# Minibinder interface with a Streptomyces CPCC domain protein

The starting design was a 71-residue minibinder that presented a helix and a four-stranded sheet to a cysteine-rich CPCC domain-containing protein from Streptomyces.

Target sequence: MSDSYPCPCCGHRVLSAMPSSYEICPVCFWEDDGAQFRWPTMSGGANKVSLIEAQRNYQDFGACDEHGRRYVRPPAEDEPLDPAWRPIDLTRDSFEDWAAEDRAPWPDDHSVLCWWLPTFWRRDHP

Starting binder sequence: EIILTPKEFKEFVEQFGELIITESEDIDDDNRLQVAYKEKDGYIYIIIYILNVITQKIVILSIIKIKKNLQ

Predicted structure:
Amino acid sequence: MSDSYPCPCCGHRVLSAMPSSYEICPVCFWEDDGAQFRWPTMSGGANKVSLIEAQRNYQDFGACDEHGRRYVRPPAEDEPLDPAWRPIDLTRDSFEDWAAEDRAPWPDDHSVLCWWLPTFWRRDHP
Amino acid sequence: EIILTPKEFKEFVEQFGELIITESEDIDDDNRLQVAYKEKDGYIYIIIYILNVITQKIVILSIIKIKKNLQ
Repeated sequence: MSDSYPCPCCGHRVLSAMPSSYEICPVCFWEDDGAQFRWPTMSGGANKVSLIEAQRNYQDFGACDEHGRRYVRPPAEDEPLDPAWRPIDLTRDSFEDWAAEDRAPWPDDHSVLCWWLPTFWRRDHP
Repeated sequence: EIILTPKEFKEFVEQFGELIITESEDIDDDNRLQVAYKEKDGYIYIIIYILNVITQKIVILSIIKIKKNLQ
């Protein structure tokens, strides 16, 4: 099925829902932890590395972390890289501070958390 | 013992509010032990579960409900 959602780490359409599907991406081994998606500098959630680190690791050696290297496989034909997806670019994409005391409520429309979409709520913030 | 798919797990936990995973440990080749919490209606729920990283089946080991006391 090509109507899946992109993995936040590798961009391949492998997830049946996102964020917070709690699925593990078969291409990069990232577990879809909604907190690490909303706060991509957060380490120590479902994944020991942060999402930003995981994206870098995937580019460097093909898995979200060293442990994942033995579990990953190439994307299947029905798991294409989502053409709209891109990795996080901190010169364009701004994220909330995980440590901030006054966190915004969790949004009803999760697309505002997706940095690769025009709905992203913090695009081009300083 | 409750055995869930990720979709069933998501449906189960999200009725309790936003889930924060605070511990995640690979306890053997194929199993990840996770501890998560969420707050809802004056309670804190702590959920302890095993995720099989191959089959992606989730086995809930414990749910602990703690009352938040507000002064």

On the binder's helix, Pro6, Phe9 and Lys10 met the target stretch from Pro19 to Glu23. The first strand ran past target Trp106, Tyr22 and Ala46. Binder Arg32 and Gln34 engaged target Glu31, while binder Leu51, Val53, Ile54 and Gln56 covered a patch around target Ile24, Phe29 and Tyr71. Binder Asp29 formed a salt bridge with target Arg70.

All structures and outcomes here are model predictions, untested by experiment. Each candidate carried replacements in the binder and was compared with the baseline, the best design up to that point.

## 1. Phe9→Leu/Asp29→Ser

Predicted binding was weaker with Phe9→Leu/Asp29→Ser. On the helix, Phe9 had rested against target Tyr22, which leucine did not steadily reach. In the loop, Ser29 kept a backbone hydrogen bond to target Tyr71 but, lacking a charge, gave up the salt bridge to target Arg70. Binder Lys10 also lost contacts. Either replacement could have been responsible, and neither was kept.

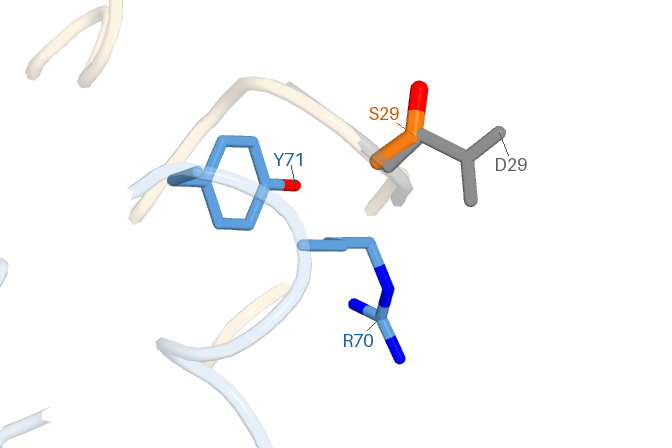
Asp29→Ser near target Arg70 and Tyr71, with the old side chain in gray, the new one in orange and target residues in blue. Each close-up shows one of several predicted models, with close polar atoms joined by dashes; the text follows the consensus of the predictions, so the two can differ.

## 2. Pro6→Glu/Lys10→Arg

Pro6→Glu/Lys10→Arg was predicted to bind more weakly. Pro6 had leaned on target Glu23, and Lys10 had hydrogen-bonded to the backbone of target Pro19 and Ser20 while lying against Tyr22. Neither new helix residue held a contact, and binder Phe9 slipped off target Tyr22. A glutamate facing another glutamate may have been repelled, and arginine's broader tip may have fitted poorly. The baseline stayed.

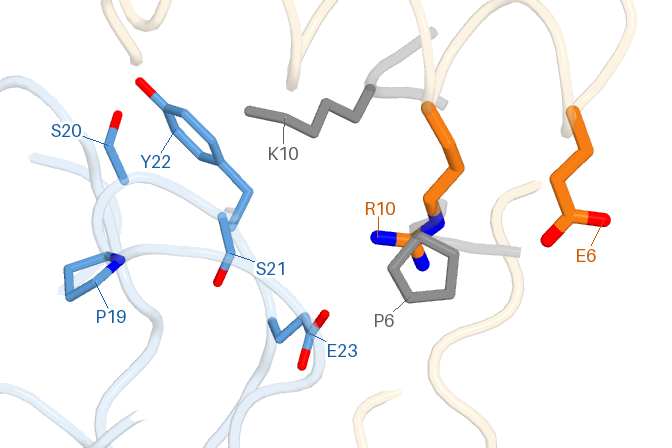
Pro6→Glu and Lys10→Arg beside target residues Pro19 through Glu23.

## 3. Phe9→Glu/Leu19→Phe

The candidate with Phe9→Glu/Leu19→Phe was expected to be a much weaker binder and was dropped. Both original side chains had touched target Tyr22. Glu9 made no lasting contact, and Phe19, on the first strand, held the tyrosine only through a backbone hydrogen bond. Binder Pro6 and Lys10 lost interactions too. Removing nonpolar cover from the ring while introducing a charge probably loosened the helix.

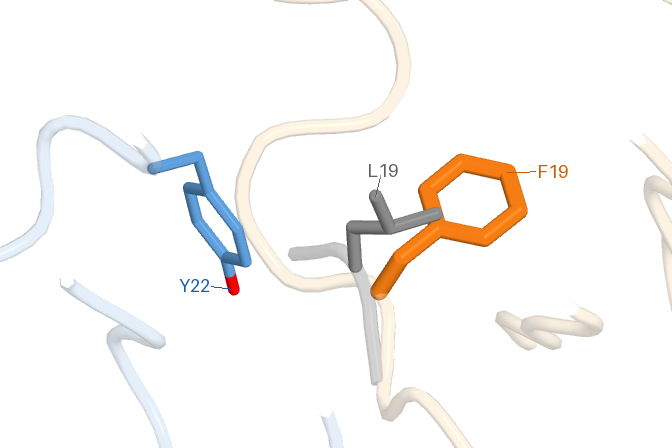
Leu19→Phe next to target Tyr22.

## 4. Thr22→Ile/Asn31→Asp

With Thr22→Ile/Asn31→Asp, predicted binding was stronger, and this became the baseline. The direct contacts did not explain the gain: position 22 on the first strand only grazed target Gly44 before and after, and position 31 on the second had no steady partner. Nearby, binder Asp30 gained a salt bridge to target Arg70 and engaged Tyr71, while binder Asp29 lost its bond to that tyrosine. Isoleucine favors strands and Asp31 added negative charge beside this loop, so either could have acted indirectly.

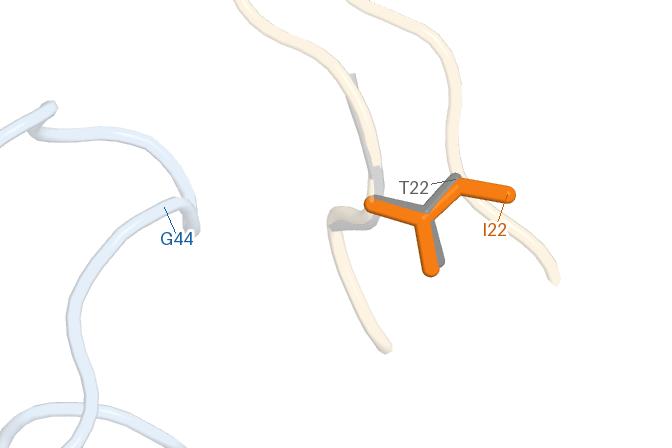
Thr22→Ile near target Gly44.

## 5. Glu18→Asp/Ile21→Leu

Glu18→Asp/Ile21→Leu, both on the first strand, was computed to be strongly unfavorable. Glu18 had lain against target Trp106, which the shorter aspartate scarcely reached. Leu21 kept isoleucine's contacts with target Gly45 and Ala46 but lost Tyr22. These chemically conservative changes altered reach and branching, and both new residues favor strands less, which may have added to the cost. They were not retained.

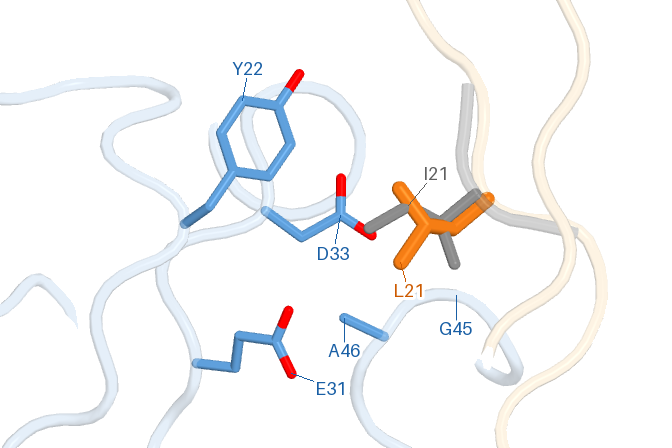
Ile21→Leu among target Tyr22, Glu31, Asp33, Gly45 and Ala46.

## 6. Leu19→His/Ser24→Ile

The Leu19→His/Ser24→Ile candidate was predicted to bind worse and was set aside. His19 preserved leucine's packing with target Tyr22 and added a hydrogen bond. Farther along the strand, Ile24 still touched target Ala46 but lacked serine's hydrogen bonds to Ala46 and Lys48. The salt bridge to target Arg70 passed from binder Asp30 to Asp29. Losing the serine hydroxyl, or placing polar histidine at a nonpolar contact, may have outweighed the new bonds.

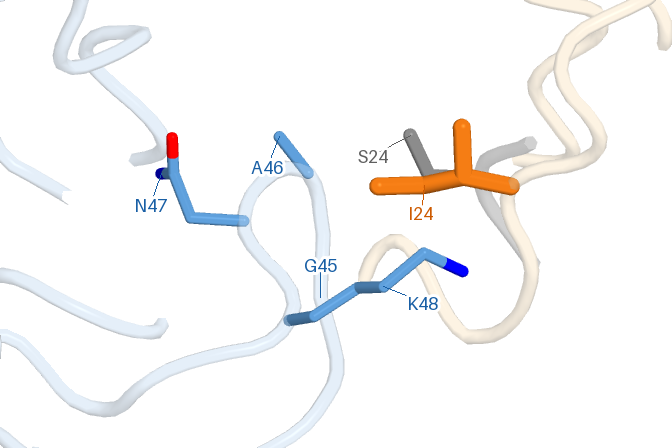
Ser24→Ile alongside target Gly45, Ala46, Asn47 and Lys48.

## 7. Glu18→Phe/Glu25→Lys

Predicted binding was essentially unchanged by Glu18→Phe/Glu25→Lys, so the baseline stood. Phe18 lay against target Trp106 as glutamate had. Glu25, on the same strand, had only brushed target Lys48, and lysine found no partner. Binder Ser24 lost its backbone bond to target Lys48. Alongside candidate 5, this suggested that reach mattered more than charge at position 18.

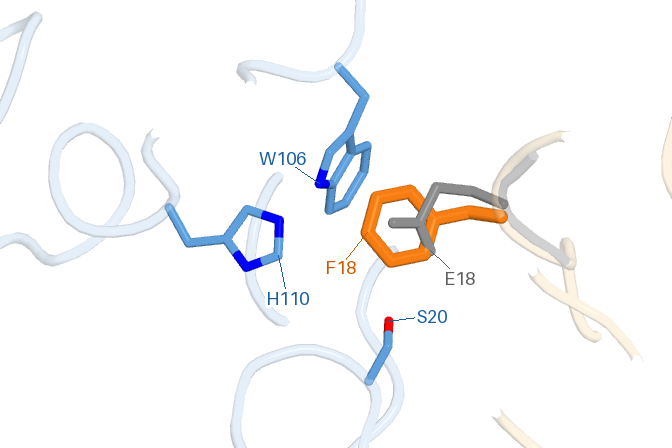
Glu18→Phe with target Ser20, Trp106 and His110.

## 8. Glu14→Tyr/Arg32→Val

Glu14→Tyr/Arg32→Val was predicted to bind far more weakly and was discarded. On the helix, Tyr14 exchanged glutamate's hydrogen bond to target Tyr22 for packing with target His110. On the second strand, short, uncharged Val32 could not replace arginine's salt bridge to target Glu31. That lost charge pair was a plausible cause, although the bulky tyrosine may also have contributed.

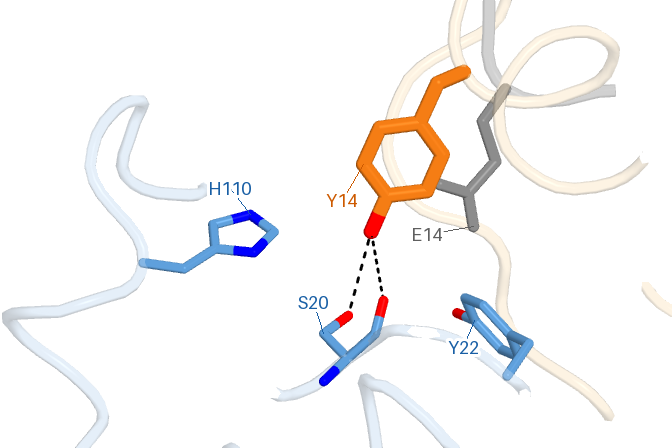
Glu14→Tyr near target Ser20, Tyr22 and His110.

## 9. Glu14→Ser/Glu39→Gln

Glu14→Ser/Glu39→Gln was predicted to bind more tightly and was carried forward as the baseline. Ser14 gave up the hydrogen bond to target Tyr22, and position 39 on the second strand had no steady contact in either form. The first strand's contacts shifted: binder Glu18 bonded to the backbone of target Trp106, Leu19 moved from target Tyr22 to Gly34 and Ala35, and Ile21 left target Tyr22 and Gly45. A smaller residue at 14 may have allowed this, and shedding negative charge may have suited the acidic target, but the replacements were not separated.

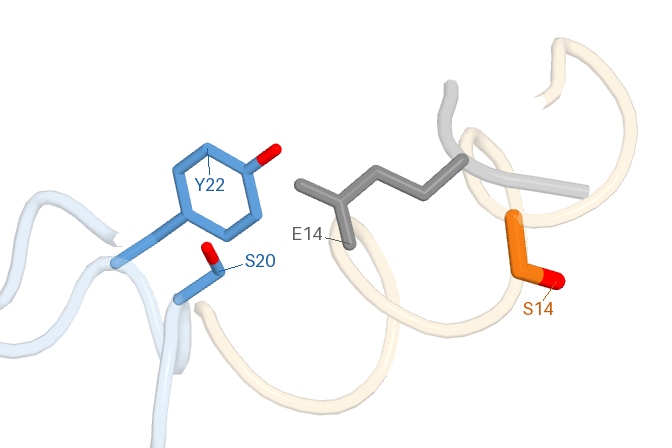
Glu14→Ser beside target Ser20 and Tyr22.

## 10. Glu23→Lys/Leu51→Ala

Glu23→Lys/Leu51→Ala left predicted binding about level and was not adopted. Position 23 on the first strand stayed at the fringe, near target Gly45. On the third strand, Ala51 lost leucine's packing with target Ile24 and Glu31. That packing appeared dispensable, unless the charge reversal at 23 compensated for it.

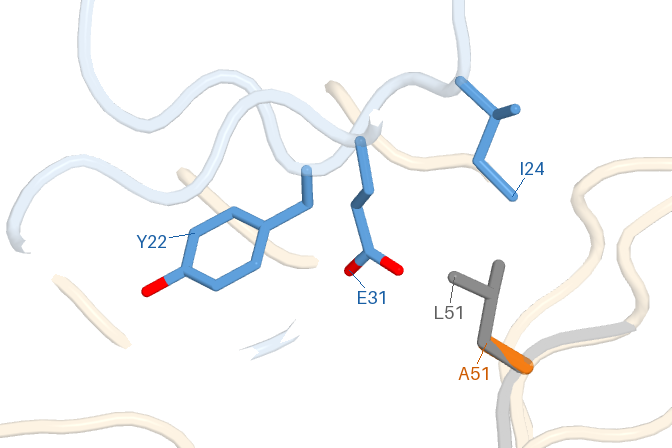
Leu51→Ala facing target Tyr22, Ile24 and Glu31.

## 11. Ile22→Thr/Gln34→Arg

Predicted binding was much weaker for Ile22→Thr/Gln34→Arg, and the baseline held. Ile22 by then nestled against target Tyr22, Asp33 and Ala46; threonine kept Ala46 and hydrogen-bonded to Asp33 but lost the tyrosine. On the second strand, Arg34 turned glutamine's hydrogen bond with target Glu31 into a salt bridge and reached Ala46, while binder Arg32 lost its own bridge to Glu31. The arginines may have competed for the same carboxylate, and the reduced nonpolar packing probably hurt as well.

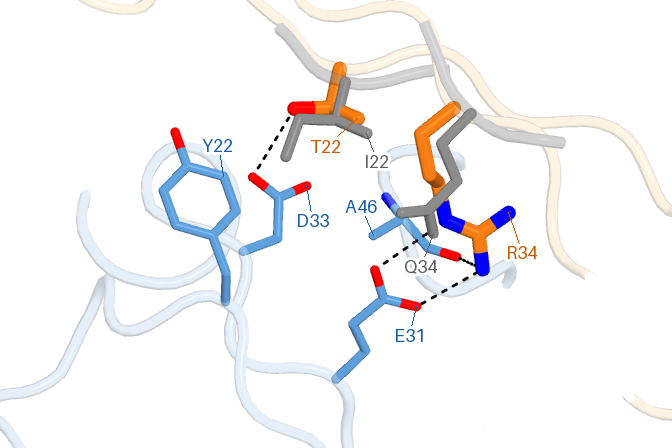
Ile22→Thr and Gln34→Arg among target Tyr22, Glu31, Asp33 and Ala46.

## 12. Ile20→Leu/Gln34→Tyr

Ile20→Leu/Gln34→Tyr was expected to be a weaker binder and was not kept. Leu20 lost the backbone hydrogen bond that Ile20 had made to target Arg103. Tyr34 still bonded to target Glu31 and added packing there and at Ala46. Binder Glu18 lost its bond to target Trp106, and Leu19 left target Gly34. Either the altered branching or the larger ring may have displaced the first strand.

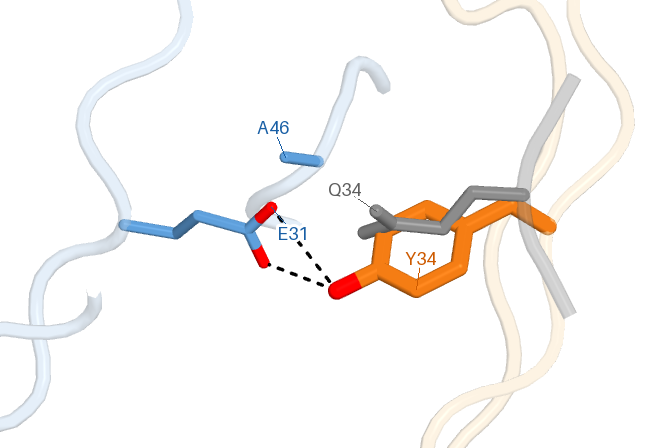
Gln34→Tyr with target Glu31 and Ala46.

## 13. Phe9→Leu/Tyr49→Phe

Phe9→Leu/Tyr49→Phe was computed to be roughly neutral, leaving the baseline in place. Unlike in candidate 1, Leu9 maintained the contact with target Tyr22. Tyr49 on the third strand had barely reached that ring, and phenylalanine made no steady contact. Leucine therefore seemed adequate at 9 in this setting, hinting that the earlier loss came from Asp29→Ser or from the different background.

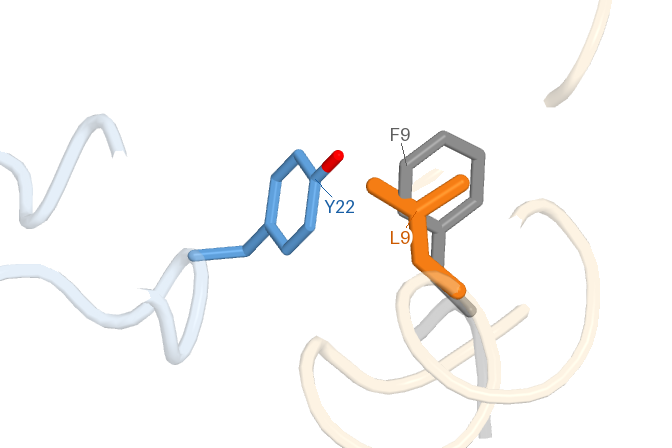
Phe9→Leu against target Tyr22.

## 14. Leu51→Arg/Gln56→Leu

The design carrying Leu51→Arg/Gln56→Leu was predicted to bind far worse and was dropped. Arg51 kept leucine's packing and added a salt bridge to target Glu31 and a hydrogen bond to the backbone of target Tyr22. On the fourth strand, Leu56 touched target Glu23 and Ile24 but could not make glutamine's bond to the Ile24 backbone. Binder Pro6, Glu18 and Leu19 also lost contacts. Since alanine had been tolerated at 51, crowding by arginine or the missing glutamine bond seemed the likely cause.

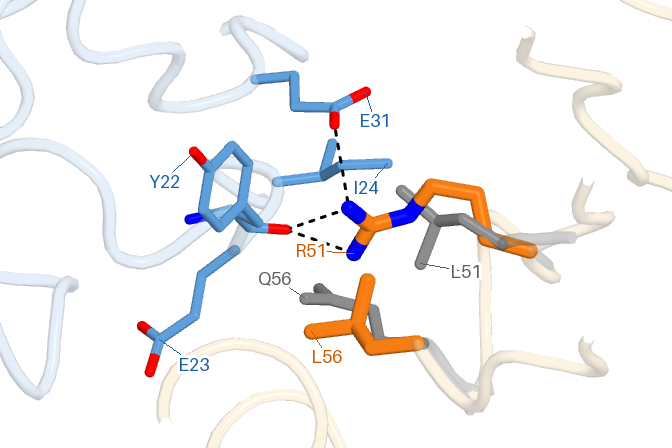
Leu51→Arg and Gln56→Leu near target Tyr22, Glu23, Ile24 and Glu31.

## 15. Lys10→Glu/Gln34→Ala

For Lys10→Glu/Gln34→Ala, predicted binding was far weaker, and neither replacement was kept. Glu10 still touched target Tyr22 but could not donate lysine's hydrogen bond to the Ser20 backbone. Ala34 lost the bond to target Glu31, and binder Pro6 and Val13 came away from target Tyr22. Both replacements removed hydrogen-bond donors, and one added negative charge against an acidic target, which together probably explained the decline.

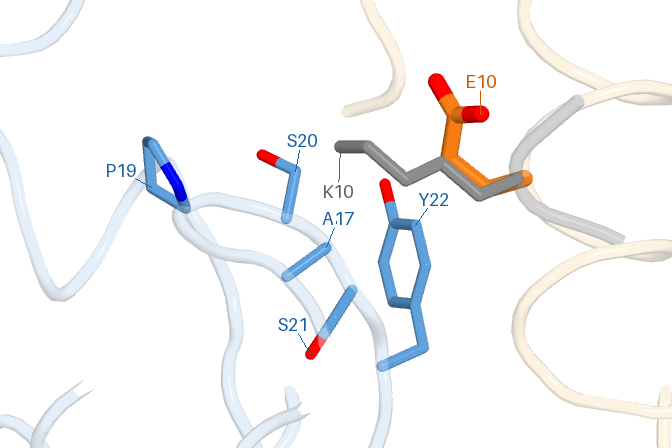
Lys10→Glu beside target Ala17, Pro19, Ser20, Ser21 and Tyr22.

## 16. Asp30→Asn/Ile54→Lys

Asp30→Asn/Ile54→Lys made no appreciable difference to predicted binding and was not adopted. Both loop positions kept their contacts with target Tyr71: Asn30 through a hydrogen bond, and Lys54 through packing, presumably by its aliphatic stem. Binder Asp29 regained a salt bridge to target Arg70. This edge of the interface seemed tolerant of charge changes.

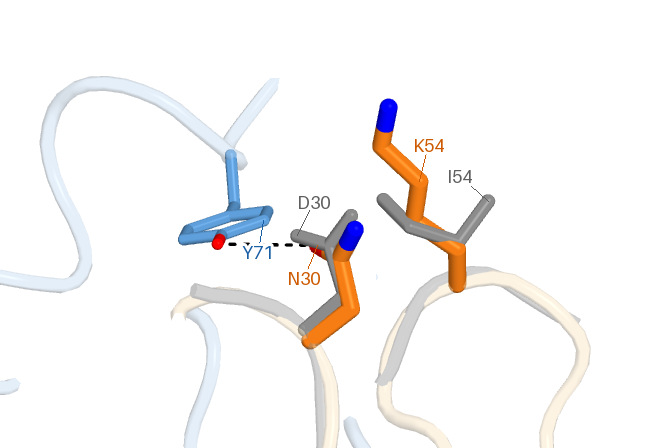
Asp30→Asn and Ile54→Lys around target Tyr71.

## The final design and the target's preferences

The best design was candidate 9, which combined Thr22→Ile/Asn31→Asp with Glu14→Ser/Glu39→Gln. It was predicted to bind far better than the starting design, with a confidently modelled interface.

Final binder sequence: EIILTPKEFKEFVSQFGELIIIESEDIDDDDRLQVAYKQKDGYIYIIIYILNVITQKIVILSIIKIKKNLQ

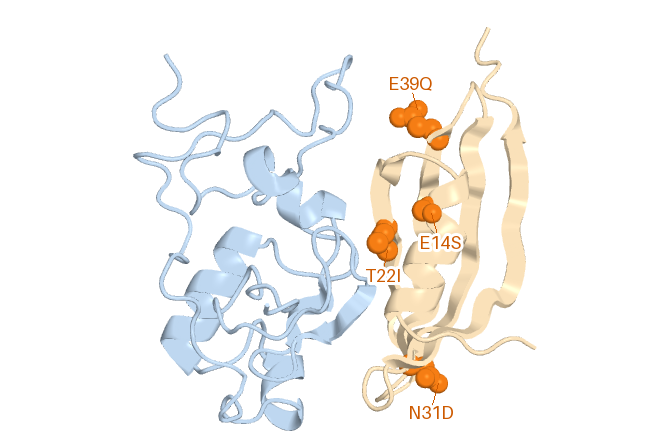
The final complex, with the target in pale blue, the binder in pale orange and side chains that differ from the start as orange spheres.

Because replacements came in pairs, preferences at single positions remain inferences. The predictions favored nonpolar cover for target Tyr22, supplied by binder Pro6, Phe9 (or leucine), Val13 and Ile22, with Lys10 reaching the target Ser20 backbone and a small residue at 14. On the first strand, they favored a side chain at 18 long enough to meet target Trp106, followed by leucine at 19 and branched isoleucines at 20 to 22. This stretch made backbone hydrogen bonds to target Trp106 and Arg103 and packed against Gly34, Ala35 and Trp98.

At target Glu31, the favored partners were binder Arg32 and a neutral, medium-sized donor, Gln34. Binder Gln56 supplied a hydrogen bond to the target Ile24 backbone, and Val53 covered target Ile24, Phe29 and Tyr71. Small, polar Ser24 and acidic Asp29 also appeared worth keeping, while positions 23, 25, 30, 49 and 54 were more forgiving.

The predictions argued against acidic residues at binder positions 6, 9 and 10, against extra arginines near target Glu31, and against assuming that similar side chains, such as isoleucine and leucine or lysine and arginine, are interchangeable. New local contacts were not enough when established ones elsewhere came apart.